A protein surface that mixes exposed hydrophobic side chains with carboxylates poses an awkward problem: a binder has to cover the greasy parts without stranding charges away from water. The target here, a response regulator receiver domain-containing protein from Roseobacteraceae, offered such a surface to a nanobody.

Target sequence: MNNAFDGATVLILEDEAIISFDLELTAQDLGAARTVCAFSLREARDAVDAGRFDIAILDVNLPDGSSEALASRLEATGTLVIFHTGHGDPDTLGAHCPSAGFVAKPSSPQQIAAEAARLRAAAT

Starting nanobody: QVQLQESGGGLVQAGGSLRLSCAASGRTSSLAVMGWFRQAPGKEREFVTAILLRSGSTNYADSVKGRFTISRDNAKNTAYLQMNSLKPEDTAVYYCAGRSPGSYGYVLKLQYWGQGTQVTVSS

The predicted pose of the binder on its target:
């Protein structure tokens, strides 16, 4: 089974530096060609304005707002969106981003790879 | 299958600087992370810093932020730790450590370890 990260350009939106570091390592271990780390919604928005992504791993709540609108924008351009959710995150994410996946924190590379593969299969 | 060898340790006065090196040999194409840990006498080993070899992304323990810098030379399979503004509490054995790809990605869950190099900071 082809892993969705192999050769992918991946956006990581996470304001906690340690969590961002672990997600970047995970994407690279899964074969991502490029990773872009944003530590705020503003940085993520700038990255999306500057380029395209195959996969986005997004925290839901950032100090400067919710990532839900950015997720909808990414889905509209064909990006596989995975919310990397904390304990107690809102249940309404599916209503705004119906094609997005989710993986609870703390996550394993296997969980992230499986969710991405599920999303890619659903899109084709 | 990867061997790590530290060098550059020694004795330095407080406020001084040292640069540590860690040379990797063996199956070095399997390295994804290199980093540094330290252990003072009577204390648990603690994380100091790590670098993702492919991207160059770094992480630092709070106690060393702004004073220590990790870097790498992928062509030489070597990581460097520049330690500035050294304090007596930085006195420890410093261990180089590494991790191959495909493992679950804790920066602190490293597979390969060097023998350690002593850093002593005199007051």
């Amino acid at each position: 089974m082809n892993n969705a990260f192999d050769g992918a350009t991946v956006l990581i939106l996470e304001d906690e530096a340690i969590i961002s570091f672990d997600l970047e390592l995970t994407a690279q271990d899964l074969g991502a060609a490029r990773t872009v780390c944003a530590f705020s919604l503003r940085e993520a928005r700038d990255a999306v304005d500057a380029g395209r992504f195959d996969i986005a791993i997004l925290d839901v709540n950032l100090p400067d707002g919710s990532s839900e609108a950015l997720a909808s924008r990414l889905e509209a351009t064909g990006t596989l969106v995975i919310f990397h959710t904390g304990h107690g995150d809102p249940d309404t994410l599916g209503a705004h981003c119906p094609s997005a996946g989710f993986v609870a924190k703390p996550s394993s590379p296997q969980q992230i790879a499986a969710e991405a593969a599920r999303l890619r299969a659903a899109a084709t | 299958q990867v061997q790590l060898q530290e060098s550059g340790g020694g004795l330095v006065q407080a406020g001084g600087s040292l640069r540590l090196s860690c040379a990797a040999s063996g199956r070095t194409s399997s390295l994804a992370v290199m980093g540094w840990f330290r252990q003072a006498p009577g204390k648990e080993r603690e994380f100091v810093t790590a670098i993702l070899l492919r991207s160059g992304s770094t992480n630092y323990a709070d106690s060393v932020k702004g004073r220590f810098t990790i870097s790498r030379d992928n062509a030489k399979n070597t990581a460097y730790l520049q330690m500035n503004s050294l304090k007596p509490e930085d006195t420890a054995v410093y261990y180089c450590a590494g991790r191959s790809p495909g493992s679950y990605g804790y920066v602190l869950k490293l597979q390969y370890w060097g023998q350690g190099t002593q850093v002593t900071v005199s007051s």

All structures and outcomes were computed rather than measured, so every effect on binding should be read as a prediction. Numbering is sequential along each chain and follows no antibody scheme.

In the starting model, the nanobody's V33 in CDR1 and A50, L52 and N59 in CDR2 covered the helical patch around target F21 and L25. From CDR3, R99 paired with target D29, the backbone of V107 hydrogen-bonded to target D22, and Y104 lay against target S108 and P109.

## Position 52

L52->V ranked worse than the starting design. The CDR2 leucine had rested on target F21, E24 and L25. Valine is shorter and may have failed to span that patch, but the variant could not be placed reliably.

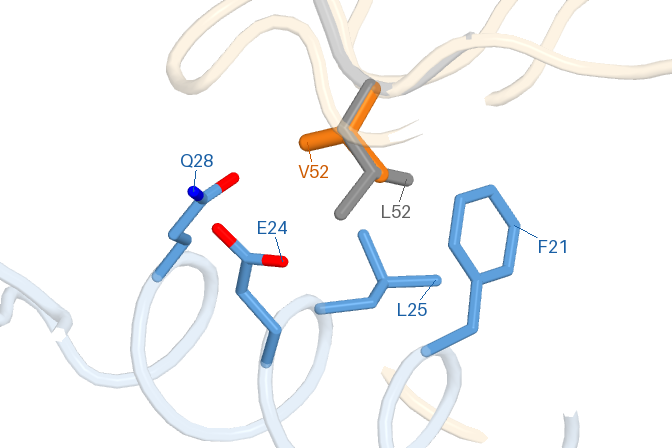
L52->V laid onto the earlier pose, with the old side chain gray, the new one orange, and target F21, E24, L25 and Q28 blue. These views use one predicted model apiece and draw its polar contacts as dashes; the text goes by what most predictions agree on, which may be fewer bonds.

## Aspartate at 55

With S55->D in CDR2, computed binding went down. The serine had hydrogen-bonded to target E24 and Q28. No dependable pose emerged, although repulsion between the new carboxylate and E24 was a plausible cause.

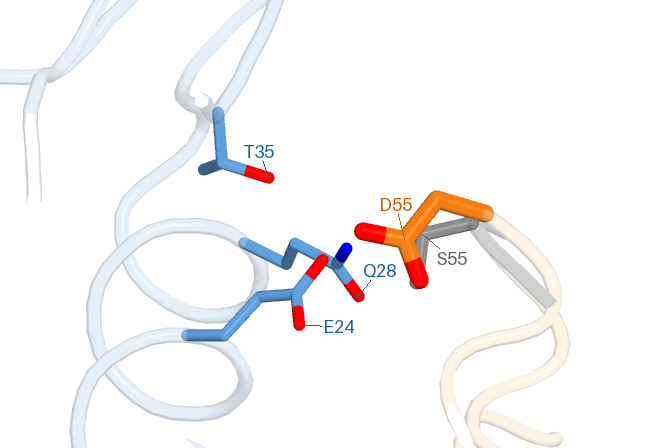
S55->D laid onto the earlier pose, beside target E24, Q28 and T35.

## Positions 54 and 101

R54->L + P101->R was predicted to diminish binding. R54 in CDR2 had hydrogen-bonded to the backbone of target A32 and A33, which a leucine side chain cannot do, while P101 in CDR3 had only grazed target D29. The new pose was uncertain, and neither substitution could be blamed separately.

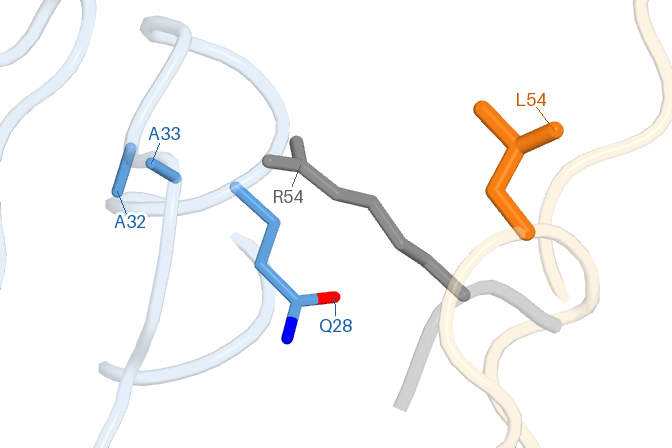
R54->L with target Q28, A32 and A33.

## Histidine at 55

S55->H also ranked worse, leaving the starting design as the running best. An imidazole may have been too bulky where the small hydroxyl had met target E24 and Q28, though there was no trustworthy pose to confirm it.

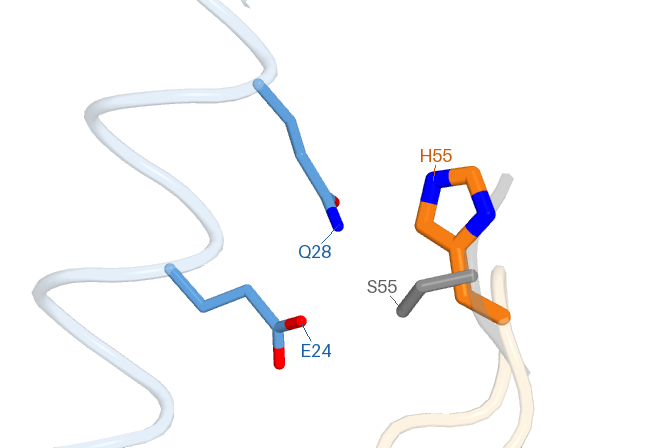
S55->H with target E24 and Q28.

## Tyrosine at 99

R99->Y in CDR3 ranked far better and became the running best. The arginine had lain on target L25 and formed a salt bridge with D29; the tyrosine settled against target I18 instead, and the pose shifted. Binder V33 moved from target L25 to F21, framework F47 met target A17, and R54 took over the salt bridge to D29. Binder S55 lost its bond to target Q28, and N59 came off target F21.

The ring probably favored a placement that covered the hydrophobic patch better, while another arginine kept the carboxylate paired.

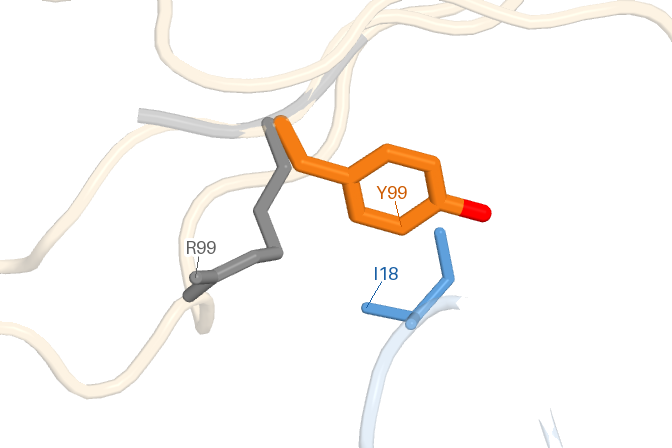
R99->Y with target I18, the old binder laid onto the new pose.

## Positions 51 and 57

Predicted binding improved with I51->F + S57->T, and both CDR2 substitutions were carried forward. Residue 51 only brushed target F21, before and after. T57 kept serine's hydrogen bond to target E24 and added packing against F21, C37 and F39. Threonine's extra methyl group suited this boundary between polar and hydrophobic surface, but no variant separated its effect from that of F51.

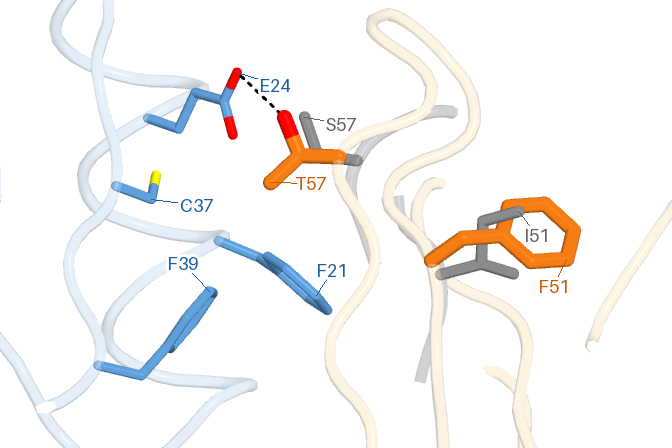
I51->F + S57->T with target F21, E24, C37 and F39.

## Isoleucine at 50

A50->I sent computed binding sharply down. This CDR2 alanine had been just within reach of target F21, and the variant found no convincing pose. The light contact may have marked a space too tight for a branched side chain.

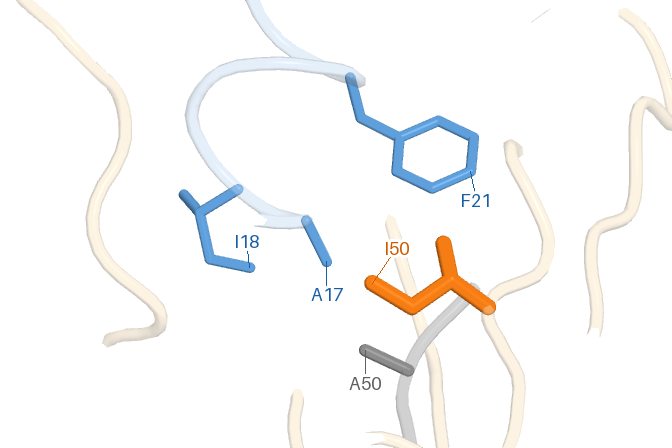
A50->I with target A17, I18 and F21.

## Position 107

V107->I in CDR3 left predicted binding essentially unchanged and was not kept. Both residues hydrogen-bonded to target D22 through the backbone, which probably explained the indifference to an extra carbon. A new bond from binder R54 to target Q28 brought no evident benefit.

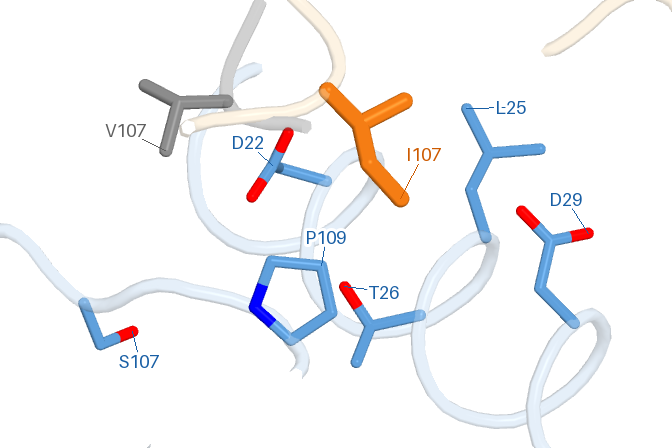
V107->I with target D22, L25, T26, D29, S107 and P109.

## Lysine at 108

L108->K ranked far worse. In the running best, this CDR3 leucine nestled among target I18, F21, D22 and L25, its backbone hydrogen-bonded to D22. Lysine held no lasting contact, and binder Y99 traded its packing on target I18 for a hydrogen bond to D22. Despite the nearby acid, this spot apparently called for hydrophobic cover, and contacts gained elsewhere did not compensate.

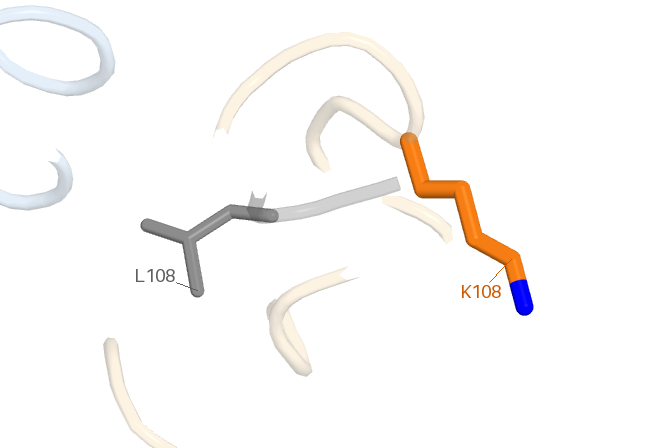
L108->K, the old binder laid onto the new pose, with no target residue near enough to draw.

## Positions 107 and 108

V107->H + L108->Y ranked about level with the running best, which stayed in place. The backbone bonds to target D22 disappeared, as did the leucine's contacts with I18, F21 and L25. Instead, H107 met target P106, while Y108 lay against target I19, D22 and P106 and hydrogen-bonded to S107. Binder Y99 bonded to target D22, and binder L110 reached target I18. The new arrangement seemed roughly to repay what was lost.

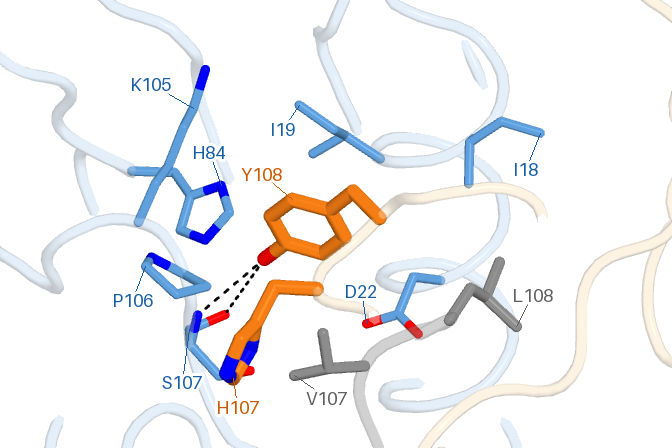
V107->H + L108->Y, the old binder laid onto the new pose, with target residues including I18, I19, D22, P106 and S107.

## Tyrosine at 108

L108->Y alone reduced predicted binding. The tyrosine made no persistent contact to replace the leucine's, and binder R54 slipped off target L25, although Y104 gained target S108. Comparison with the previous variant suggested that tyrosine needed the neighboring histidine to find its alternative seat.

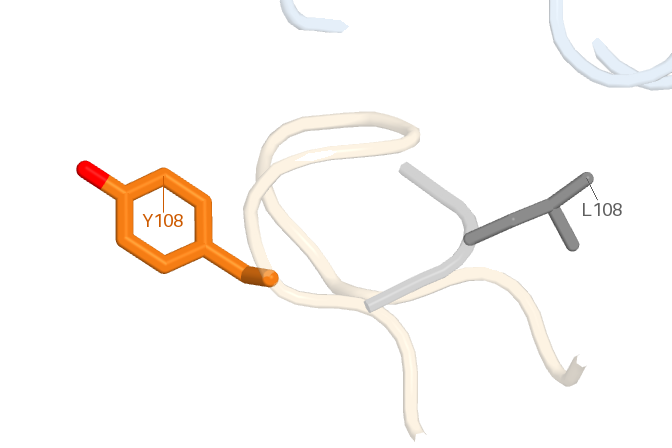
L108->Y, the old binder laid onto the new pose, with no target residue in drawing range.

## Positions 54 and 106

Computed binding went down with R54->L + Y106->G. R54 had leaned on target L25 and paired with D29, whereas leucine merely skimmed Q28. In CDR3, Y106 had covered target S108 and P109, whereas glycine scarcely reached D22 and P109. Losing the charge pair, the ring or both could have been responsible.

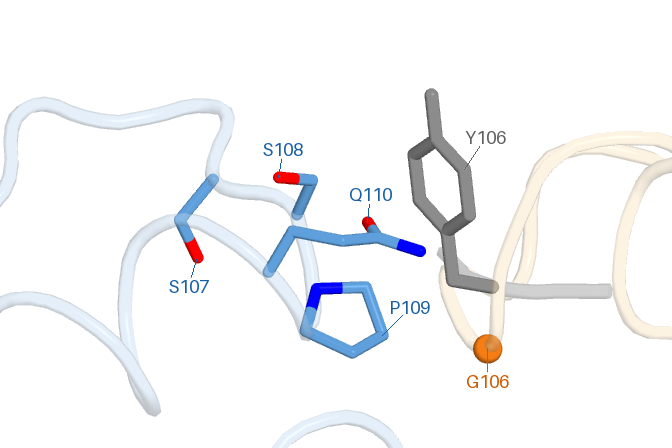
Y106->G with target S107, S108, P109 and Q110.

## Position 101

P101->R was predicted to boost binding and gave the new running best. Where proline had made no stable contact, arginine lay along target L25 and formed a salt bridge with D29. Binder R54 also gained packing and a hydrogen bond with target Q28, and Y106 reached target P106.

Arginine's aliphatic stem and charged tip seemed well matched to a leucine beside an aspartate. The same substitution had earlier been part of a losing pair, but that was with R54->L and before the pose shifted.

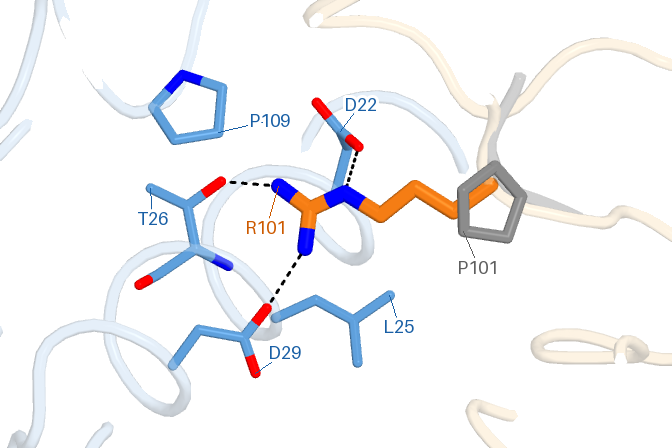
P101->R with target D22, L25, T26, D29 and P109.

## Proline at 50

A50->P ranked far worse. Proline touched the target more than alanine had, pressing on A17 and F21, and binder F47 gained target I18. However, binder R54, N59 and Y106 lost their packing on target Q28, A17 and P106, respectively. As with isoleucine, extra bulk may have unsettled the interface, and proline could also have strained the backbone.

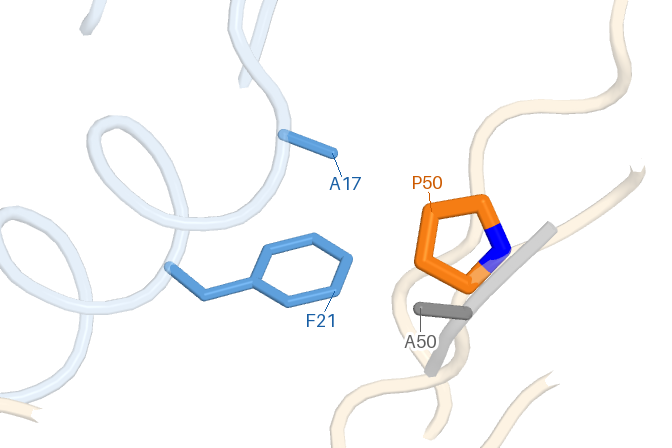
A50->P with target A17 and F21.

## Positions 54 and 55

R54->K + S55->G reduced predicted binding. Lysine kept the charge but only grazed target Q28, giving up arginine's hold on L25, Q28 and D29. Glycine lost the hydrogen bond to target E24, and binder Y106 left target P106. Both CDR2 side chains plausibly mattered, but their shares could not be separated.

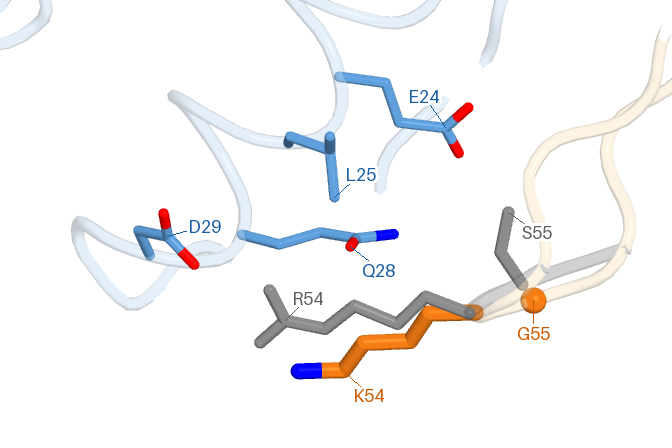
R54->K + S55->G with target E24, L25, Q28 and D29.

## Position 105

With G105->S, predicted binding stayed about the same, and the substitution was not retained. This CDR3 glycine had made only glancing contact with target S107 and P109, and serine made none that lasted. Binder Y106 again left target P106, suggesting that this contact counted for little.

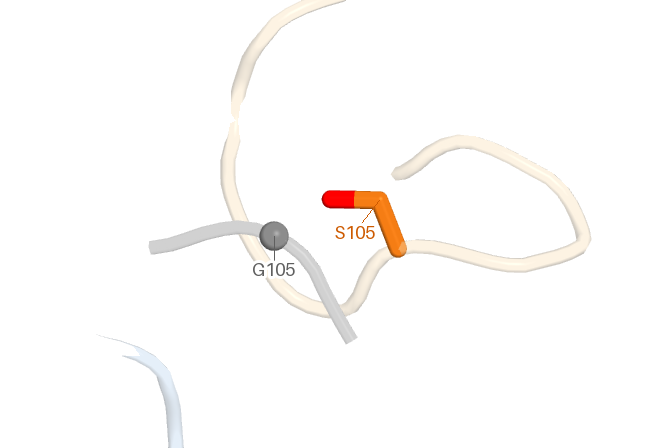
G105->S, the old binder laid onto the new pose, with no target residue close enough to show.

## Serine at 99

Y99->S was predicted to diminish binding greatly. Serine lost the ring's contact with target I18, and binder R54 lost its packing on target L25, its hydrogen bond to Q28 and its salt bridge with D29. New contacts from binder F47, A50 and S55 did not make up for this. Since arginine and serine both fared much worse here than tyrosine, the earlier gain probably came from the aromatic side chain itself, beyond simply removing a charge.

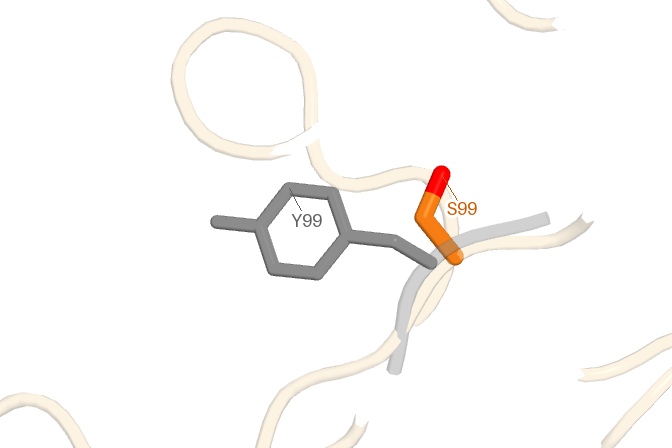
Y99->S, the old binder laid onto the new pose, with no target residue near enough to appear.

## The resulting design

The best design overall carried I51->F + S57->T + R99->Y + P101->R. It ranked far better than the start, and its interface was predicted with moderate confidence.

Final nanobody: QVQLQESGGGLVQAGGSLRLSCAASGRTSSLAVMGWFRQAPGKEREFVTAFLLRSGTTNYADSVKGRFTISRDNAKNTAYLQMNSLKPEDTAVYYCAGYSRGSYGYVLKLQYWGQGTQVTVSS

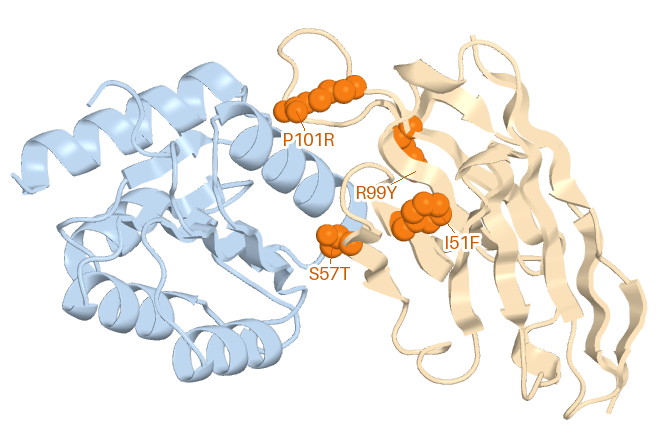
The whole final complex, with the target pale blue, the binder pale orange and the side chains that differ from the start as orange spheres.

The predictions favored hydrophobic cover over target I18, F21 and L25, supplied chiefly by the binder's tyrosine at 99 and leucines at 52 and 108. Around that center, they favored partners for the target's carboxylates: small hydroxyl side chains at binder positions 55 and 57 for E24, arginines at 54 and 101 for D29, and the backbone at 107 for D22. Support for R54 and T57, as for the ring of Y106 against the target's loop, came only from contacts and paired substitutions.

The models tolerated modest changes at binder positions 105 and 107. They disfavored replacing the small alanine at 50 with isoleucine or proline, shortening 52, putting an acid or a bulky ring at 55, and removing the ring at 99. At 108, they argued against lysine, and against tyrosine unless histidine stood beside it at 107.